Reading a nanobody interface, mutation by mutation

The target is an acyl-CoA thioester hydrolase from Bacteroidota: MSAVFKSKVPIQVRFNDVDIIGHVSNTVYLNYYDAGKMDYFDQVIPEIDFSGLAVVGASIKIDYLKPIFMRYNIYVETRISVLGNKSFTMEHLLINSDNGDLLSTCTAVVVCFDIKAQTSCVIPDDWRKRIIEFEGEQLIIK

The starting binder is a nanobody: QVQLVESGGGLVQVGGSLRLSCVVSGSNFRISAIGWYRQAPGKRREMVADITSRGTAIYAGSVKGRFTISRDNAKKTSYLQMNNVKPEDTGVYYCRLSSGKEYWGQGTQVTVSS

Numbering runs sequentially along each chain, without an antibody scheme. The site spans the target's residues V4 to P10, its helical residues D39, D42, Q43, E133 and F134, and its N73, Y75, S97 and D98. The binder's CDR2 lies against K8 and the D39 helix, while CDR1 reaches K6 and E133.

Every structure and every effect of a mutation here is inferred by computation, not measured. Each step mutates the incumbent, the best binder so far, and is judged against it.

Problem. The binder's T56, in CDR2, only grazes the target's K8, V9, P10 and D39. If T56I is the only change, does predicted binding stay the same?

Solution. No, it increases. I56 packs against the target's P10, and the binder's R54 gains a salt bridge to the target's D42. A larger nonpolar side chain probably suits the proline ring. T56I joins the incumbent.

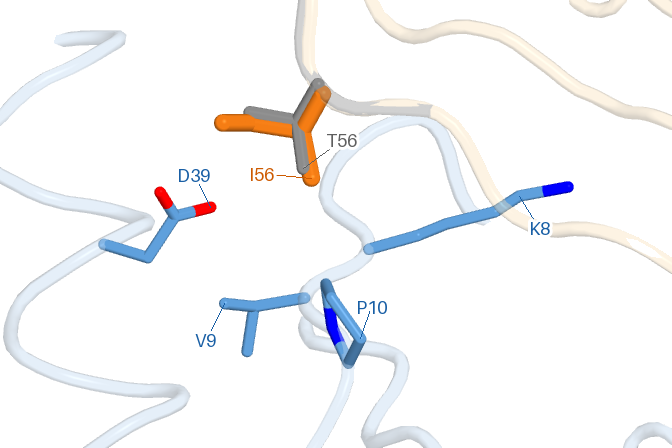
T56I beside the target's K8, V9, P10 and D39, with the old side chain gray, the new one orange and target residues blue. Dashes in these pictures mark polar contacts in a single prediction; the text follows the consensus of the predictions, so the two can differ.

Problem. The binder's S98, in CDR3, brushes the target's V4, F5 and K6. Is predicted binding stronger or weaker with S98Q?

Solution. Much weaker. No reliable complex emerges, so the new contacts are unknown. There may be too little room for a long side chain.

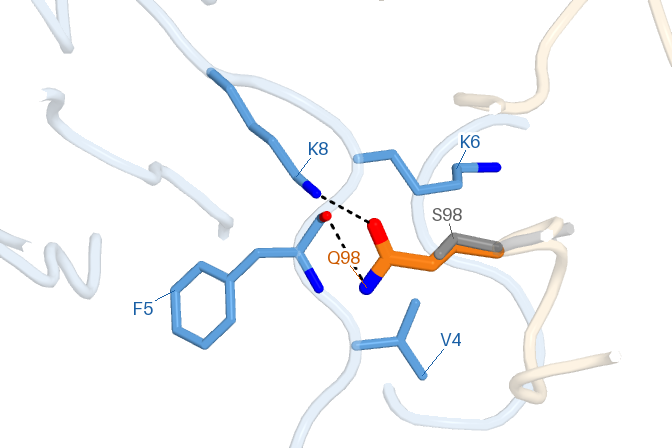
S98Q with the target's V4, F5, K6 and K8.

Problem. The binder's I31, in CDR1, rests on the target's E133 and F134. For predicted binding, is I31L an upgrade or a downgrade?

Solution. An upgrade. L31 keeps E133, lets go of F134 and makes a backbone hydrogen bond to the target's K6, as the starting design does. Moving the branch away from the backbone may let the loop settle better. I31L is carried forward.

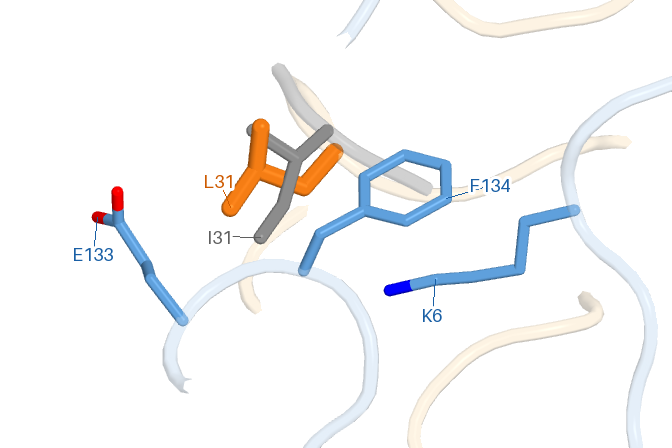
I31L with the target's K6, E133 and F134.

Problem. The binder's I58, in CDR2, nestles against the target's K8, V9, P10 and Y75. How does predicted affinity change with I58V?

Solution. It falls sharply. V58 retains K8 and Y75 but loses V9 and P10, while the binder's framework M47 shifts from the target's S97 to Y75. Valine, one carbon smaller, apparently cannot span this patch.

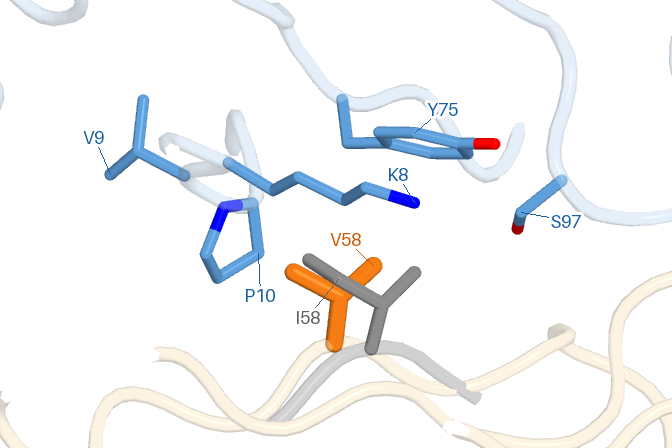
I58V with the target's K8, V9, P10, Y75 and S97.

Problem. The binder's G100, in CDR3, makes glancing contact with the target's V4. Does predicted binding survive G100F intact?

Solution. No, it weakens greatly, and the binder's placement becomes uncertain. The ring may not fit, or the loop may need a backbone shape that glycine allows.

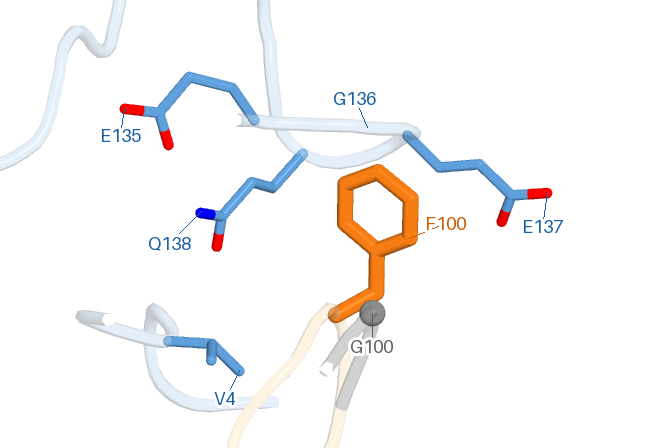
G100F, overlaid on the incumbent's pose, with the target's V4 and E135 to Q138.

Problem. The binder's D50, in CDR2, lies against the target's K8 and forms a salt bridge with it. Does D50N hurt predicted binding?

Solution. Yes, badly, leaving no dependable arrangement of the two proteins. Asparagine keeps the size but removes the charge, so pairing with the lysine is probably what matters.

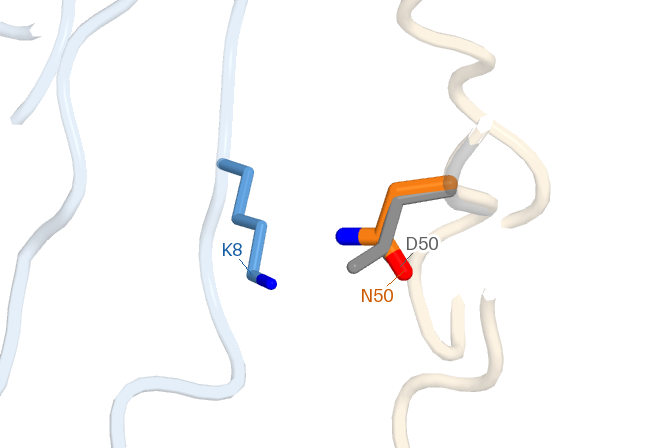
D50N, overlaid on the incumbent's pose, with the target's K8.

Problem. The binder's E102, in CDR3, sits just within reach of the target's V4. With E102L as the only difference, does predicted binding stay the same?

Solution. No, it decreases steeply, and no trustworthy complex forms. Leucine seems a natural partner for valine, and so light a contact does not explain the loss.

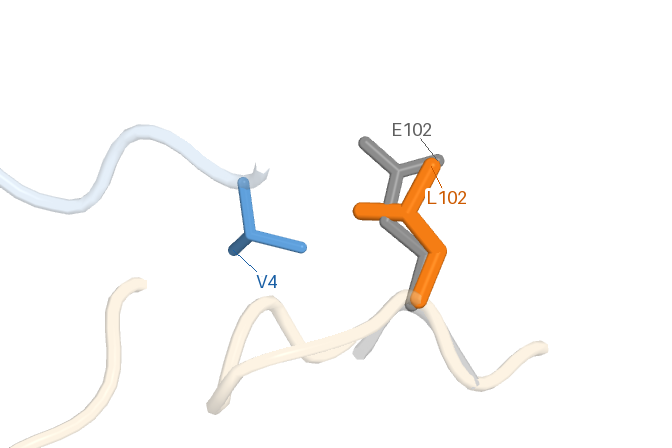
E102L, overlaid on the incumbent's pose, with the target's V4.

Problem. The binder's R54, in CDR2, forms salt bridges with the target's D39 and D42 and leans on Q43. Is predicted binding stronger or weaker with R54Q?

Solution. Far weaker, with no clear binding mode. Glutamine can donate hydrogen bonds, but it is shorter and neutral, and the aspartates likely need a positive partner.

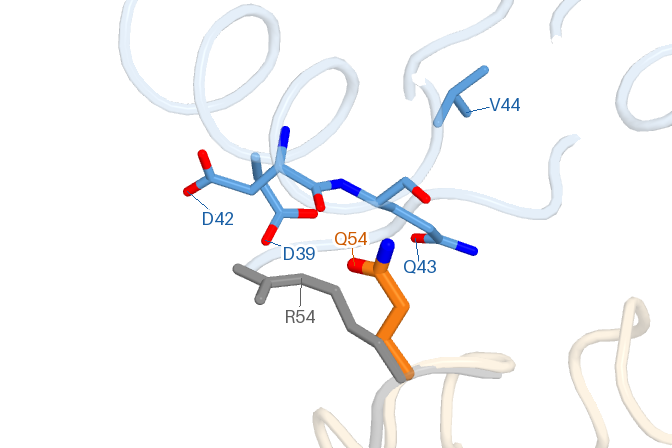
R54Q, overlaid on the incumbent's pose, with the target's D39, D42, Q43 and V44.

Problem. The binder's L31 touches the target's E133 and hydrogen-bonds to K6 through its backbone. Is L31Y a predicted upgrade or downgrade?

Solution. A downgrade. Y31 still meets E133, but the bond to K6 is gone. The bulky ring probably seats the loop less well than leucine does.

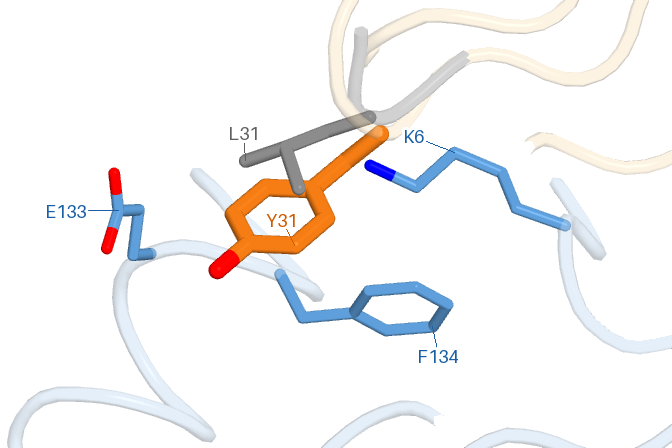
L31Y with the target's K6, E133 and F134.

Problem. Return to the binder's R54, paired with the target's D39 and D42 beside Q43. What does R54S do to predicted affinity?

Solution. It drops a long way, and the complex cannot be modelled reliably. Serine offers neither charge nor reach, which presumably leaves both aspartates unpaired.

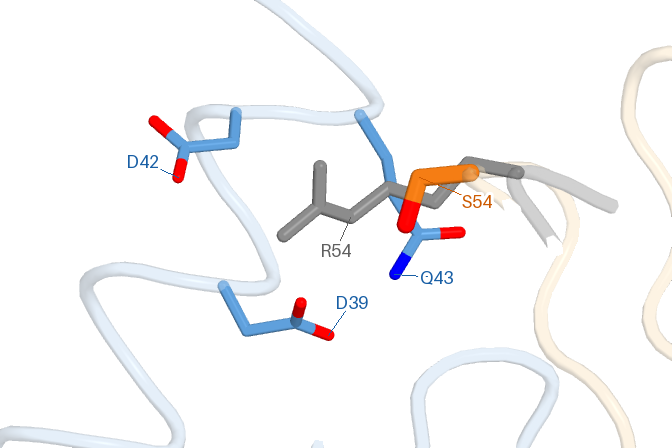
R54S with the target's D39, D42 and Q43.

Problem. The binder's T52, in CDR2, presses on the target's K8. Does predicted binding come through T52E intact?

Solution. No, it weakens severely. Rather than pairing with K8, E52 lands near the target's D39, and the binder's R54 loses its bridge to D42. Repulsion between the acids likely contributes.

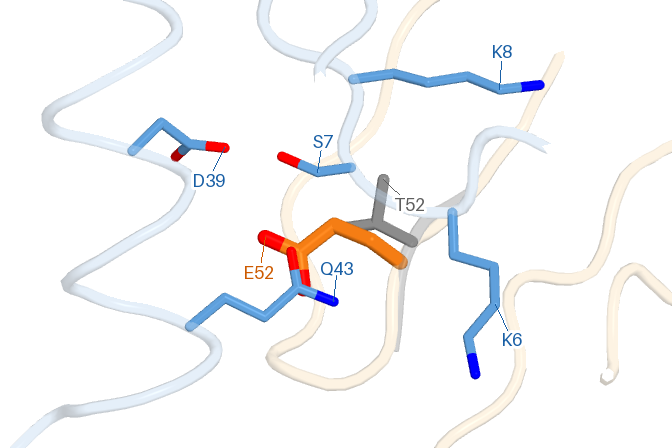
T52E with the target's K6, S7, K8, D39 and Q43.

Problem. The binder's S53, in CDR2, hydrogen-bonds to the target's Q43. Does S53G hurt predicted binding?

Solution. No, it helps. G53 only skims Q43, the binder's M47 gains contact with the target's Y75, and the binder's L31 loses its backbone bond to K6. The contacts do not readily explain the gain; perhaps glycine relaxes the CDR2 turn. S53G enters the incumbent.

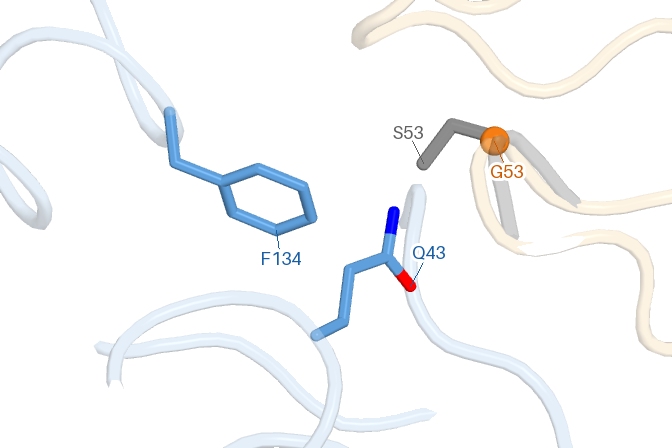
S53G with the target's Q43 and F134.

Problem. The binder's S99, in CDR3, lightly touches the target's V4 and K6. If S99Q is the sole change, does predicted binding stay the same?

Solution. No, it decreases. Q99 touches the same residues just as lightly, so the contacts leave the decline unexplained.

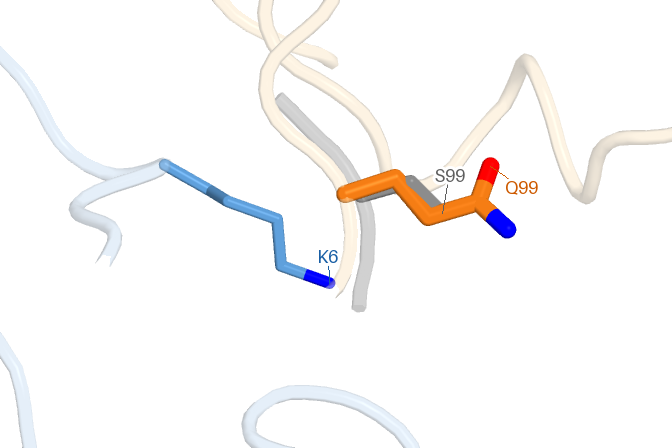
S99Q with the target's K6.

Problem. The binder's S98 now grazes the target's V4, F5, K6 and K8. Is predicted binding stronger or weaker with S98R?

Solution. Much weaker. R98 packs against V4 but brings positive charge near K8. The binder's T52 loses the target's S7, and its R54 loses D42. Repulsion may contribute, but neutral glutamine also fares badly here, so size is the likelier shared cause.

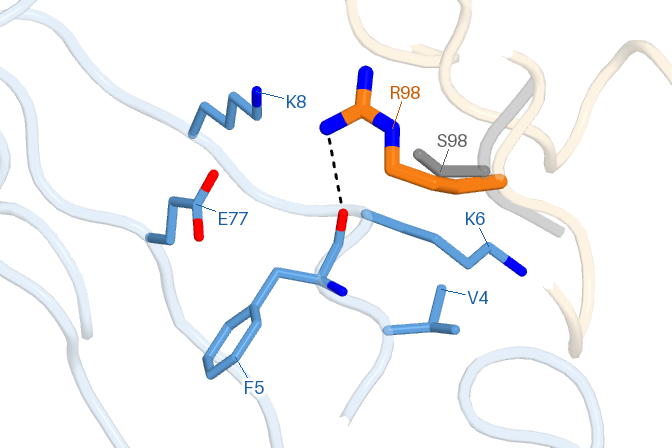
S98R with the target's V4, F5, K6, K8 and E77.

Problem. The binder's G53 has only a faint contact with the target's Q43. Is G53P a predicted upgrade or downgrade?

Solution. A large downgrade. P53 packs against the target's K6, Q43 and F134, and the binder's L31 and R54 gain backbone bonds to K6 and Q43, respectively. Yet R54 loses its salt bridge and packing with D42, and the binder's M47 leaves the target's Y75. Rigid proline probably reshapes the turn at a cost the added contacts cannot repay.

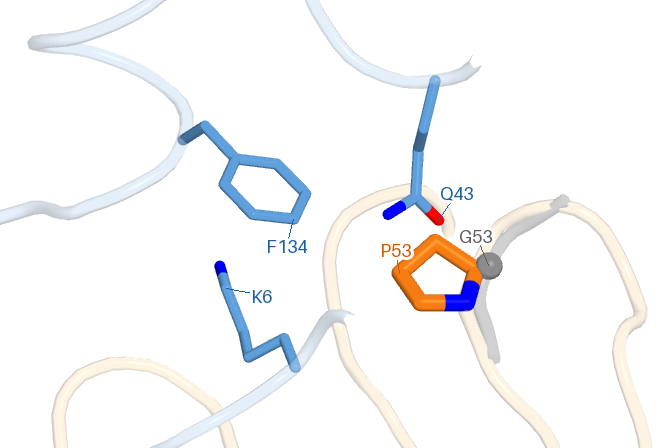
G53P with the target's K6, Q43 and F134.

Problem. The binder's R96, in CDR3, sits near the target's K8, which is also positive. How does predicted affinity respond to R96K?

Solution. It holds about steady. K96 leaves the same charge near K8, so presumably little changes. The incumbent keeps R96.

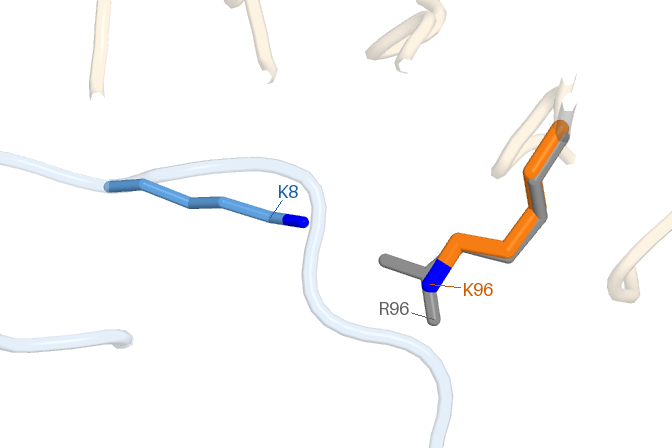
R96K with the target's K8.

Problem. The binder's T52 now lies against the target's S7 and K8. Does predicted binding survive T52V intact?

Solution. No, it weakens drastically, and no credible complex appears. Valine keeps threonine's shape but lacks its hydroxyl. Together with T52E, this suggests a need for a small, neutral, polar side chain, though no hydrogen bond to the target accounts for it.

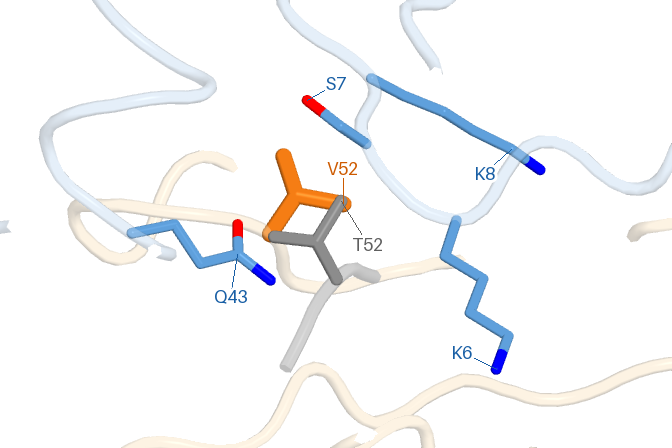
T52V with the target's K6, S7, K8 and Q43.

Problem. The binder's R54 bridges to the target's D39 and D42 while packing against D42 and Q43. Does R54L hurt predicted binding?

Solution. Yes, heavily, and the binder finds no dependable position. Leucine could supply packing but no charge. As with glutamine and serine, the missing salt bridges are the likely cause.

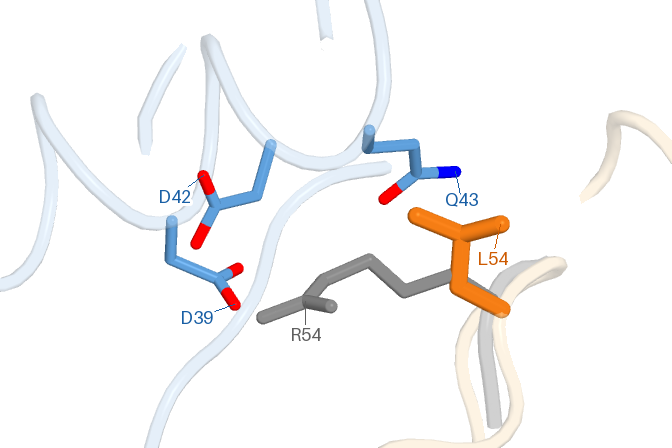
R54L, overlaid on the incumbent's pose, with the target's D39, D42 and Q43.

The best design overall carries T56I, I31L and S53G. Its predicted binding is far better than that of the starting nanobody, and its interface is modelled with confidence.

Its sequence is: QVQLVESGGGLVQVGGSLRLSCVVSGSNFRLSAIGWYRQAPGKRREMVADITGRGIAIYAGSVKGRFTISRDNAKKTSYLQMNNVKPEDTGVYYCRLSSGKEYWGQGTQVTVSS

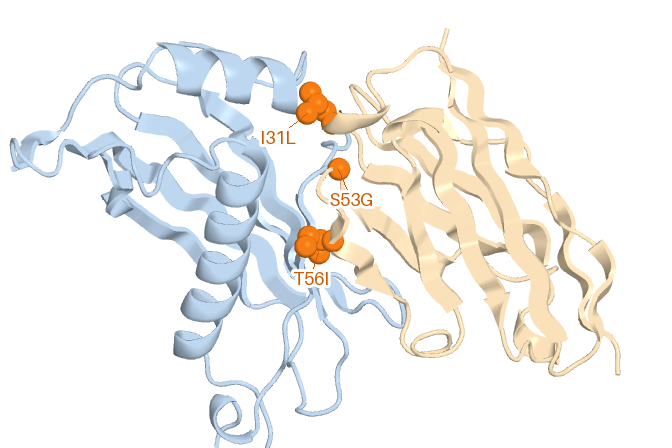
The final complex, with the target pale blue, the binder pale orange and the side chains that differ from the start as orange spheres.

What does this target want from a binder? The predictions favor an interface carried by CDR2, with the binder's acidic D50 against the target's K8 and its long, positive R54 against the target's D39 and D42. They favor isoleucine at binder positions 56 and 58, which in the final model cover the target's V9, with I58 also reaching K8, P10 and Y75. Between the charged anchors they prefer a small polar threonine at 52 and a flexible glycine at 53. In CDR1, leucine at 31 suits the target's E133 better than isoleucine or tyrosine does.

The predictions argue against neutralizing either anchor, shortening the binder's I58, putting an acid or valine at 52, or stiffening 53 with proline. In the binder's CDR3, either arginine or lysine serves at 96, but the predictions favor keeping 98 to 100 small and retaining E102: a light contact does not mean there is room to build.